# Fitting a nanobody to the PrpR N-terminal domain

A binder for this site must cover exposed aromatic and aliphatic side chains while accommodating the charged and polar groups among them. Burying a greasy surface is favorable, but a polar group stripped of water needs a new partner. The target is a PrpR N-terminal domain-containing protein from *Clostridioides difficile*, and the binder is a 122-residue nanobody. Every structure and every verdict on binding here is computed, not measured.

Target sequence: MKEILVIAPTKGTYEKSIHIVKKNKYTNIDVVFGNLKEGIPLAEKSINHGTRIIISRGGTYNMLKATYNIPIVEIKVDAYDIIKSYKEVKKFQRTIWNNWI

Starting nanobody: QVQLQESGGGLVQAGGSLRLSCAASGNTFSIYAMGWYRQAPGKEREFVAGIINPDDIRYADSVKGRFTISRDNAKNTVYLQMNSLKPEDTAVYYCAVPTTTGGSLGGYYIYWGQGTQVTVSS

Here is the predicted structure of the unmutated complex.
Amino acid sequence: MKEILVIAPTKGTYEKSIHIVKKNKYTNIDVVFGNLKEGIPLAEKSINHGTRIIISRGGTYNMLKATYNIPIVEIKVDAYDIIKSYKEVKKFQRTIWNNWI
Amino acid sequence: QVQLQESGGGLVQAGGSLRLSCAASGNTFSIYAMGWYRQAPGKEREFVAGIINPDDIRYADSVKGRFTISRDNAKNTVYLQMNSLKPEDTAVYYCAVPTTTGGSLGGYYIYWGQGTQVTVSS
Repeated sequence: MKEILVIAPTKGTYEKSIHIVKKNKYTNIDVVFGNLKEGIPLAEKSINHGTRIIISRGGTYNMLKATYNIPIVEIKVDAYDIIKSYKEVKKFQRTIWNNWI
Repeated sequence: QVQLQESGGGLVQAGGSLRLSCAASGNTFSIYAMGWYRQAPGKEREFVAGIINPDDIRYADSVKGRFTISRDNAKNTVYLQMNSLKPEDTAVYYCAVPTTTGGSLGGYYIYWGQGTQVTVSS
């Protein structure tokens, strides 16, 4: 599993998310389609296999954030927020390394 | 709360090898990264190796090429393969595990193990 998982709750968000990941050549992001009920099993499986950050939206975001202590990042407007979220992830990773080393 | 247990330390001759393990239990879903520090008597604790994922691994310069870190996320365990050991590698080795707080990118907390002694004789 890749480090970053996008759980898209609608087909529109899913298709836009795939397009953005491809266009920006993000090689460490997986995109999956899953509604509210599907989001928890998808997240749990992914975390057990190496996912460390989840990007999601709406009710799925709220449920995941209440369930897990790993970073859950919200798509607030549309799938283009993935670019902003990716930049925030890279900043967090630098912070972890700077405090470790 | 996360609990860490190191194992695999011991006495070894210079040039030898040891494999350290650190198993995590408790709130393991909060674990973001796993790694190793060491502390020799009278010295400050120093970073040895850390892993977020297989594509994001870092080593202290003094161990590059000799030590290999790996992680089994299903077992919540980190390993340190230590080859070509030198007397200066003698230290207590600590597992160090950054965890996320509250599910946001703004906070983290580092849990520490109790340590395992590695002694390299010349």

Numbering is sequential along each chain, with no antibody scheme applied.

## CDR2 and the target's Trp97

The first design combines N27D in CDR1, I52W in CDR2 and G107W in CDR3, and it ranks lower than the start. The binder's Ile52 originally lies against target Gln93 and Trp97, while Asn27 and Gly107 only graze the target. The variant has no reliable pose. Two added tryptophans may crowd the interface, but no single substitution can be blamed.

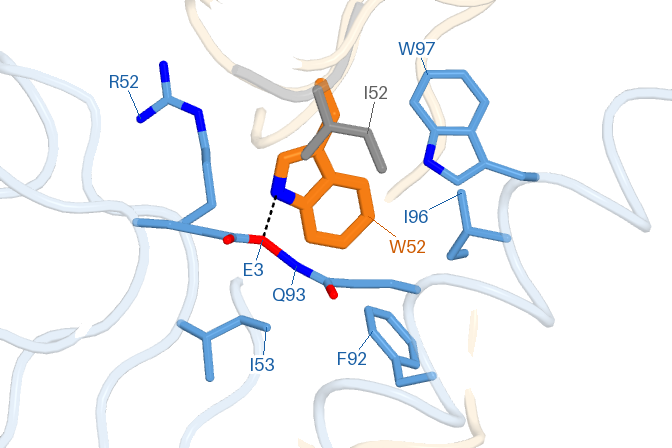
I52W near target Gln93, Ile96 and Trp97, with the old side chain gray, the new one orange and target residues blue. Each close-up shows one of several predicted models, with close polar atoms joined by dashes; the text follows the consensus of the predictions, so the two can differ.

R58D, in CDR2, makes the starting nanobody less likely to bind, by the model. Arg58 rests on target Trp97 and Ile101, a surface suited to its long aliphatic stem and flat guanidinium group. Aspartate is short and negative, and yields no dependable pose.

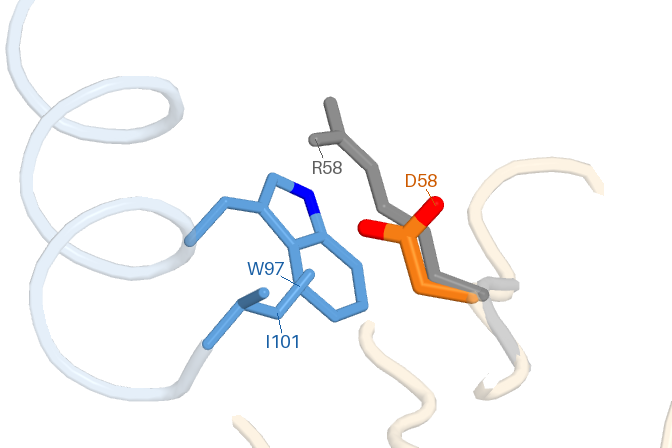
R58D, laid onto the earlier design's pose, beside target Trp97 and Ile101.

R58N also ranks below the start, again without a settled pose. Asparagine is neutral, so added negative charge cannot explain both results. Losing arginine's reach, or its positive charge, probably matters.

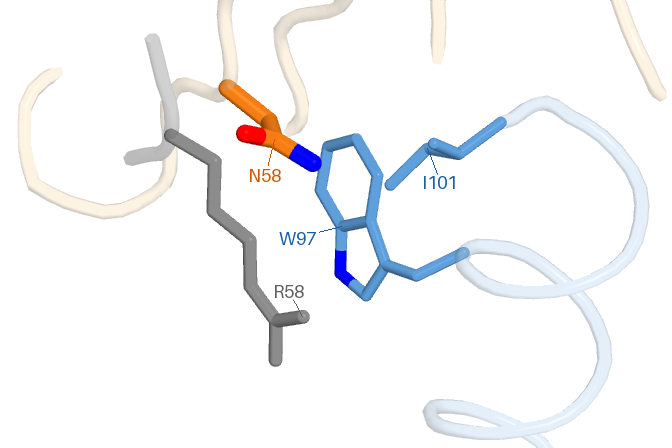
R58N beside target Trp97 and Ile101.

## CDR3 and the target's loop around Pro71

N53S in CDR2, with P98Q and G103N in CDR3, ranks higher and becomes the best design so far. Ser53 gives up a hydrogen bond to target Glu3. Gln98 keeps proline's contacts with target Ile96 and Trp100, adding hydrogen bonds to Asn99 and the Ile96 backbone. Asn103 loses a backbone bond to target Asn69, but its side chain bonds to the Lys65 backbone and lies against Lys65 and Asn69. The credit is shared.

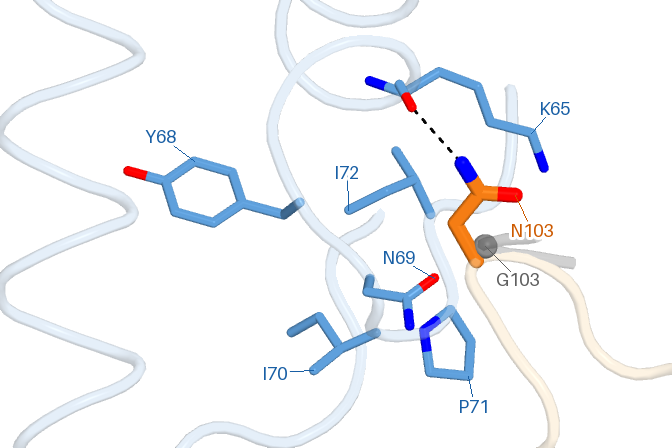
G103N beside target Lys65 and residues Tyr68 through Ile72.

S104G, in CDR3, lowers the ranking. Ser104 only brushes target Lys65 and Pro71, yet with glycine the neighboring Asn103 loses its backbone bond to Lys65, and Gln98 its bond to target Asn99. Glycine may make the loop too flexible.

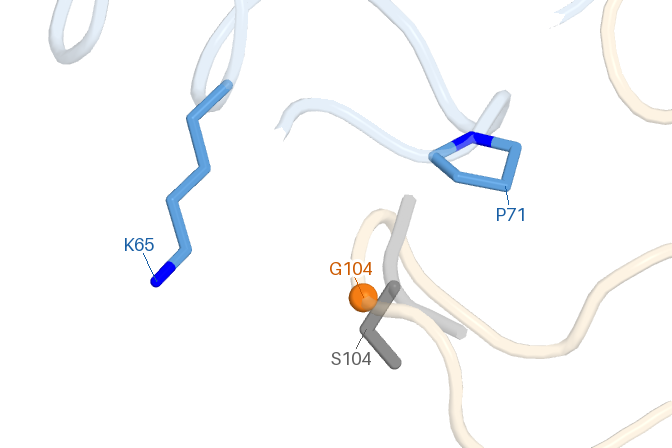
S104G near target Lys65 and Pro71.

## Around the target's C-terminal helix

G35V, in CDR1, leaves the ranking about level and is not kept. Valine meets target Trp100, which glycine hardly reaches. However, binder Ala33 loses contact with that ring, and Gln98 trades two hydrogen bonds for one. The gains and losses seem to cancel.

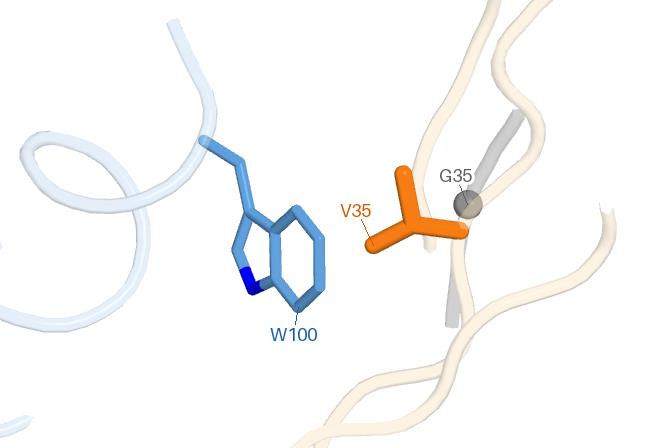
G35V beside target Trp100.

With D56E in CDR2 and Q98A in CDR3, the nanobody is more likely to bind, by the model, and both are carried forward. Glu56, one methylene longer than aspartate, keeps the hydrogen bond to target Trp97, touches Gln93 and reaches Lys90 for a salt bridge. Ala98 sheds glutamine's hydrogen bonds but still contacts target Ile96 and Trp100. Those bonds appear dispensable, although neither substitution is tested alone.

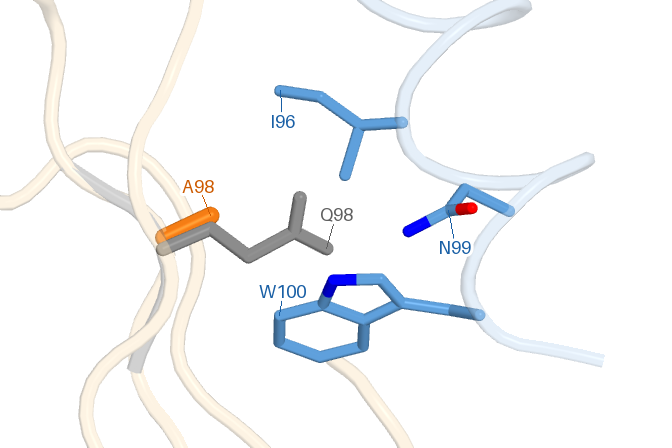
Q98A among target Ile96, Asn99 and Trp100.

A design carrying I52T, G102D and L105S ranks far lower, with no trustworthy pose. Leu105, in CDR3, normally covers target Pro71, Val73, Glu88, Val89 and Phe92, a largely hydrophobic patch that serine would fill poorly. Threonine also makes position 52 smaller and more polar, while Asp102 adds charge by the target's Pro71 loop. Any of these could contribute.

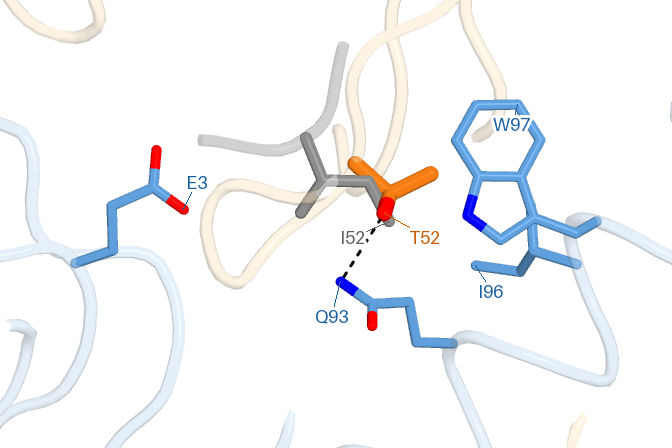
I52T near target Glu3, Gln93, Ile96 and Trp97.

I52F with L105Q is much less likely to bind, by the model, and no convincing pose emerges. Phenylalanine brings a rigid ring to the space by target Gln93 and Trp97, and glutamine puts an amide on leucine's greasy patch. Both positions again change together, so their costs cannot be separated.

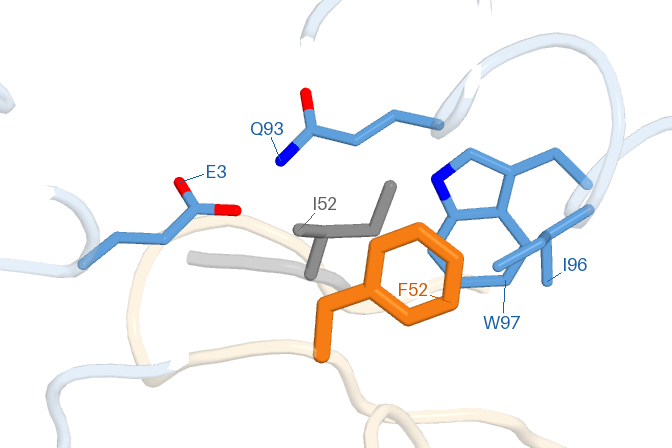
I52F near target Glu3, Gln93, Ile96 and Trp97.

R58Y, G102Q and I110F together rank below the best design so far. Tyr58 contacts target Trp97 and Ile101, Gln102 remains peripheral, and Phe110 in CDR3 rests on target Trp100 as isoleucine does. Binder Asn103 gains contacts while Leu105 loses target Val73. These shifts do not clearly explain the drop.

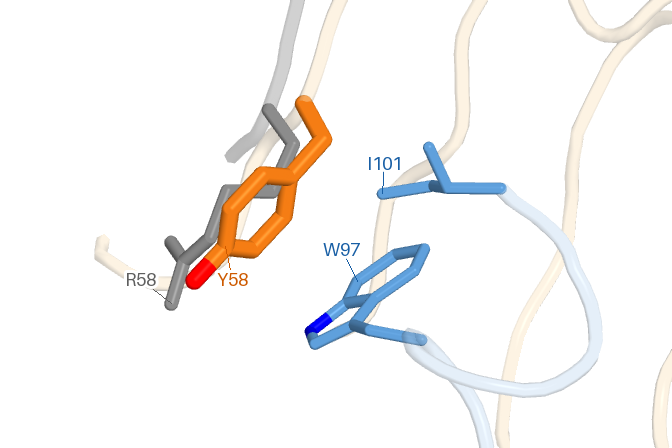
R58Y beside target Trp97 and Ile101.

## CDR1 and the helix bearing the target's Glu44

F29R, in CDR1, ranks higher and is retained. Phe29 lies against target Ile47 and Asn48. Arginine keeps the Ile47 contact while forming a salt bridge with Glu44 and a hydrogen bond to Asn48. A nonpolar stem with a charged tip seems to suit this mixed surface better than a phenyl ring does.

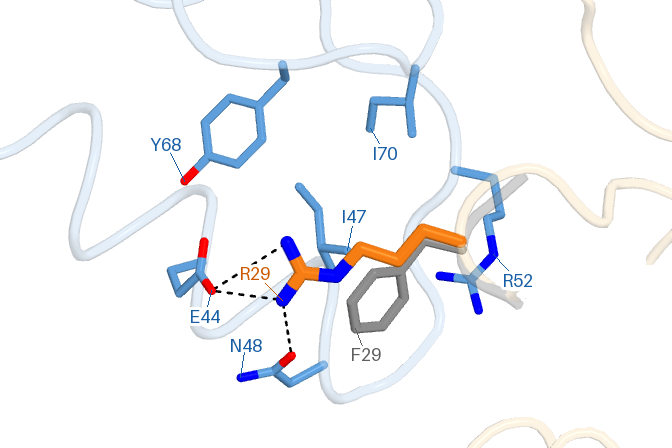
F29R with target Glu44, Ile47 and Asn48.

## Side chains along CDR2 and CDR3

I52V alone ranks lower. Valine still contacts target Gln93 and Trp97, and even adds Ile96 and a backbone bond to Gln93. Elsewhere, binder Tyr32 loses its hydrogen bond to target Glu3, and binder Ile31 its backbone bond to target Arg52. Removing one carbon apparently shifts CDR2 at CDR1's expense.

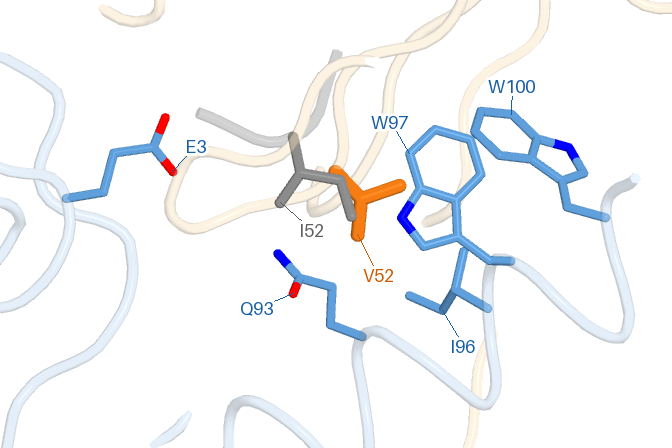
I52V near target Gln93, Ile96 and Trp97.

By the model, I110D is far less likely to bind than the best design so far. Ile110 lies on target Trp100, and with aspartate no credible pose remains. A carboxylate is probably costly to bury against that ring, whereas the earlier phenylalanine preserves the contact.

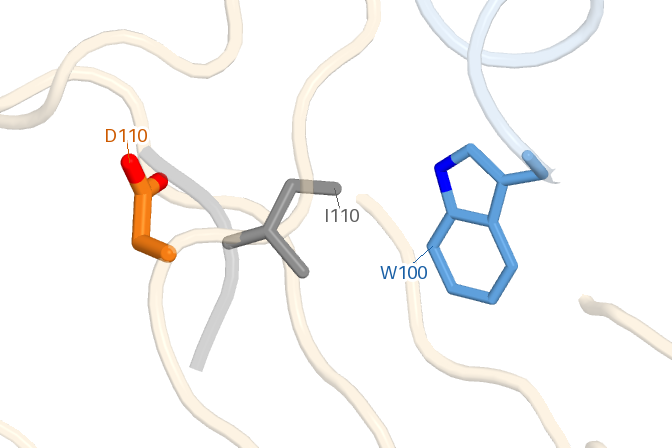
I110D, laid onto the earlier design's pose, beside target Trp100.

I51V, in CDR2, brings the ranking down. Ile51 scarcely reaches target Trp97, and valine makes no consistent target contact. Yet the same Tyr32 and Ile31 bonds disappear as with I52V, which suggests that Ile51 helps position the loops.

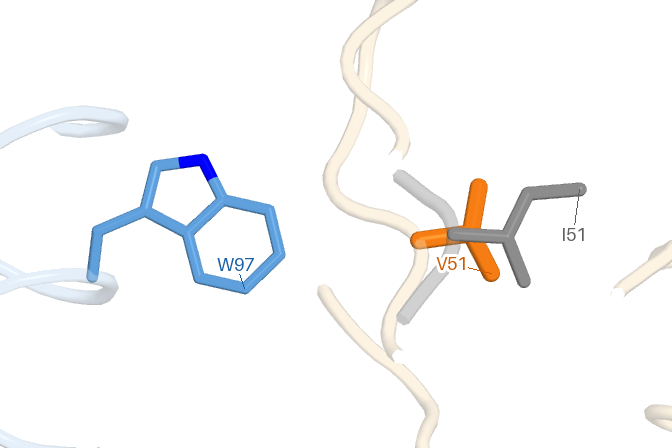
I51V near target Trp97.

S104T ranks higher, becoming the best design so far. Like serine, threonine only skims target Lys65 and Pro71. Farther away, binder Glu56 regains a contact with target Gln93 that lapses with F29R, and framework Asn73 bonds to the target's Gly50 backbone. Local contacts do not explain the gain, but a branched side chain may steady CDR3, consistent with glycine's opposite effect.

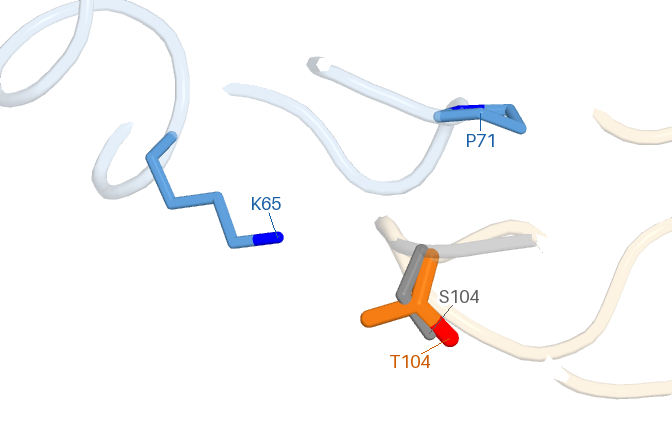
S104T near target Lys65 and Pro71.

I52V, now tried alongside Thr104, ranks far lower. Valine again gains contacts with target Gln93 and Ile96, while binder Tyr32 and Ile31 lose their bonds to target Glu3 and Arg52. The repetition supports the inference that position 52 influences how CDR1 sits.

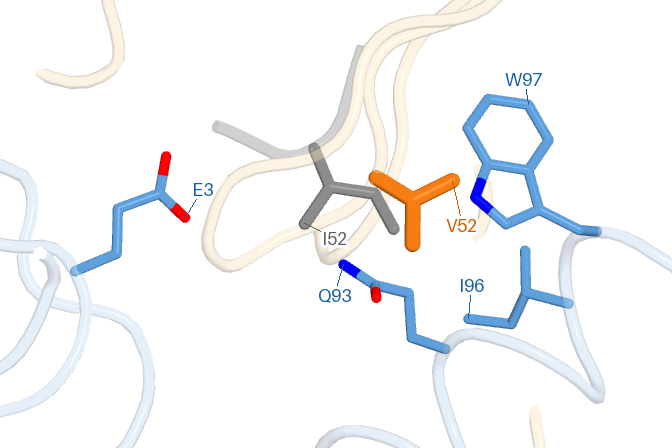
I52V near target Glu3, Gln93, Ile96 and Trp97.

## What the target asks of a binder

The best design overall carries F29R, N53S, D56E, P98A, G103N and S104T. It ranks far above the start, although its predicted interface is only moderately confident.

Final nanobody: QVQLQESGGGLVQAGGSLRLSCAASGNTRSIYAMGWYRQAPGKEREFVAGIISPDEIRYADSVKGRFTISRDNAKNTVYLQMNSLKPEDTAVYYCAVATTTGNTLGGYYIYWGQGTQVTVSS

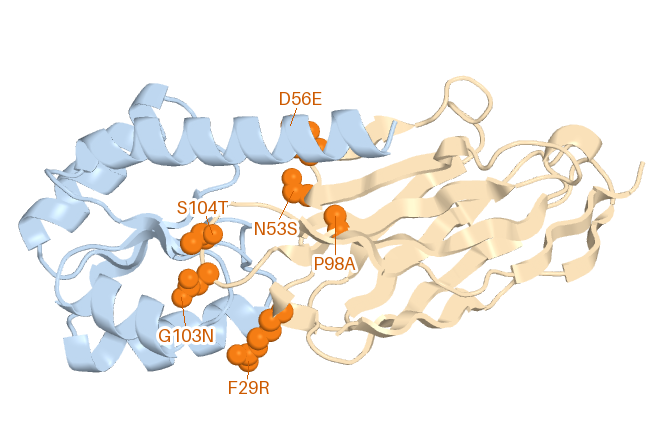
The whole final complex, with the target pale blue, the binder pale orange and side chains that differ from the start as orange spheres.

The predictions favor nonpolar cover for the target's hydrophobic center. Binder Ile52, Phe47 and the long Arg58 meet target Trp97, while Ala33, Tyr37, Ala98 and Ile110 surround target Trp100. Binder Leu105 covers target Pro71, Val89 and Phe92, although its replacements are tested only in combination.

At the rim, they favor polar groups that reach a partner: binder Arg29 for target Glu44 and Asn48, Glu56 for target Lys90, Asn103 for target Lys65, and Tyr32 for target Glu3 and Gln93. Ile51 and Thr104 seem to help by supporting the loops.

The predictions argue against short polar residues at binder position 58, aspartate at 110, glycine at 104, and trimming either Ile51 or Ile52 to valine. A new contact is worth having only when weighed against what the neighboring residues lose.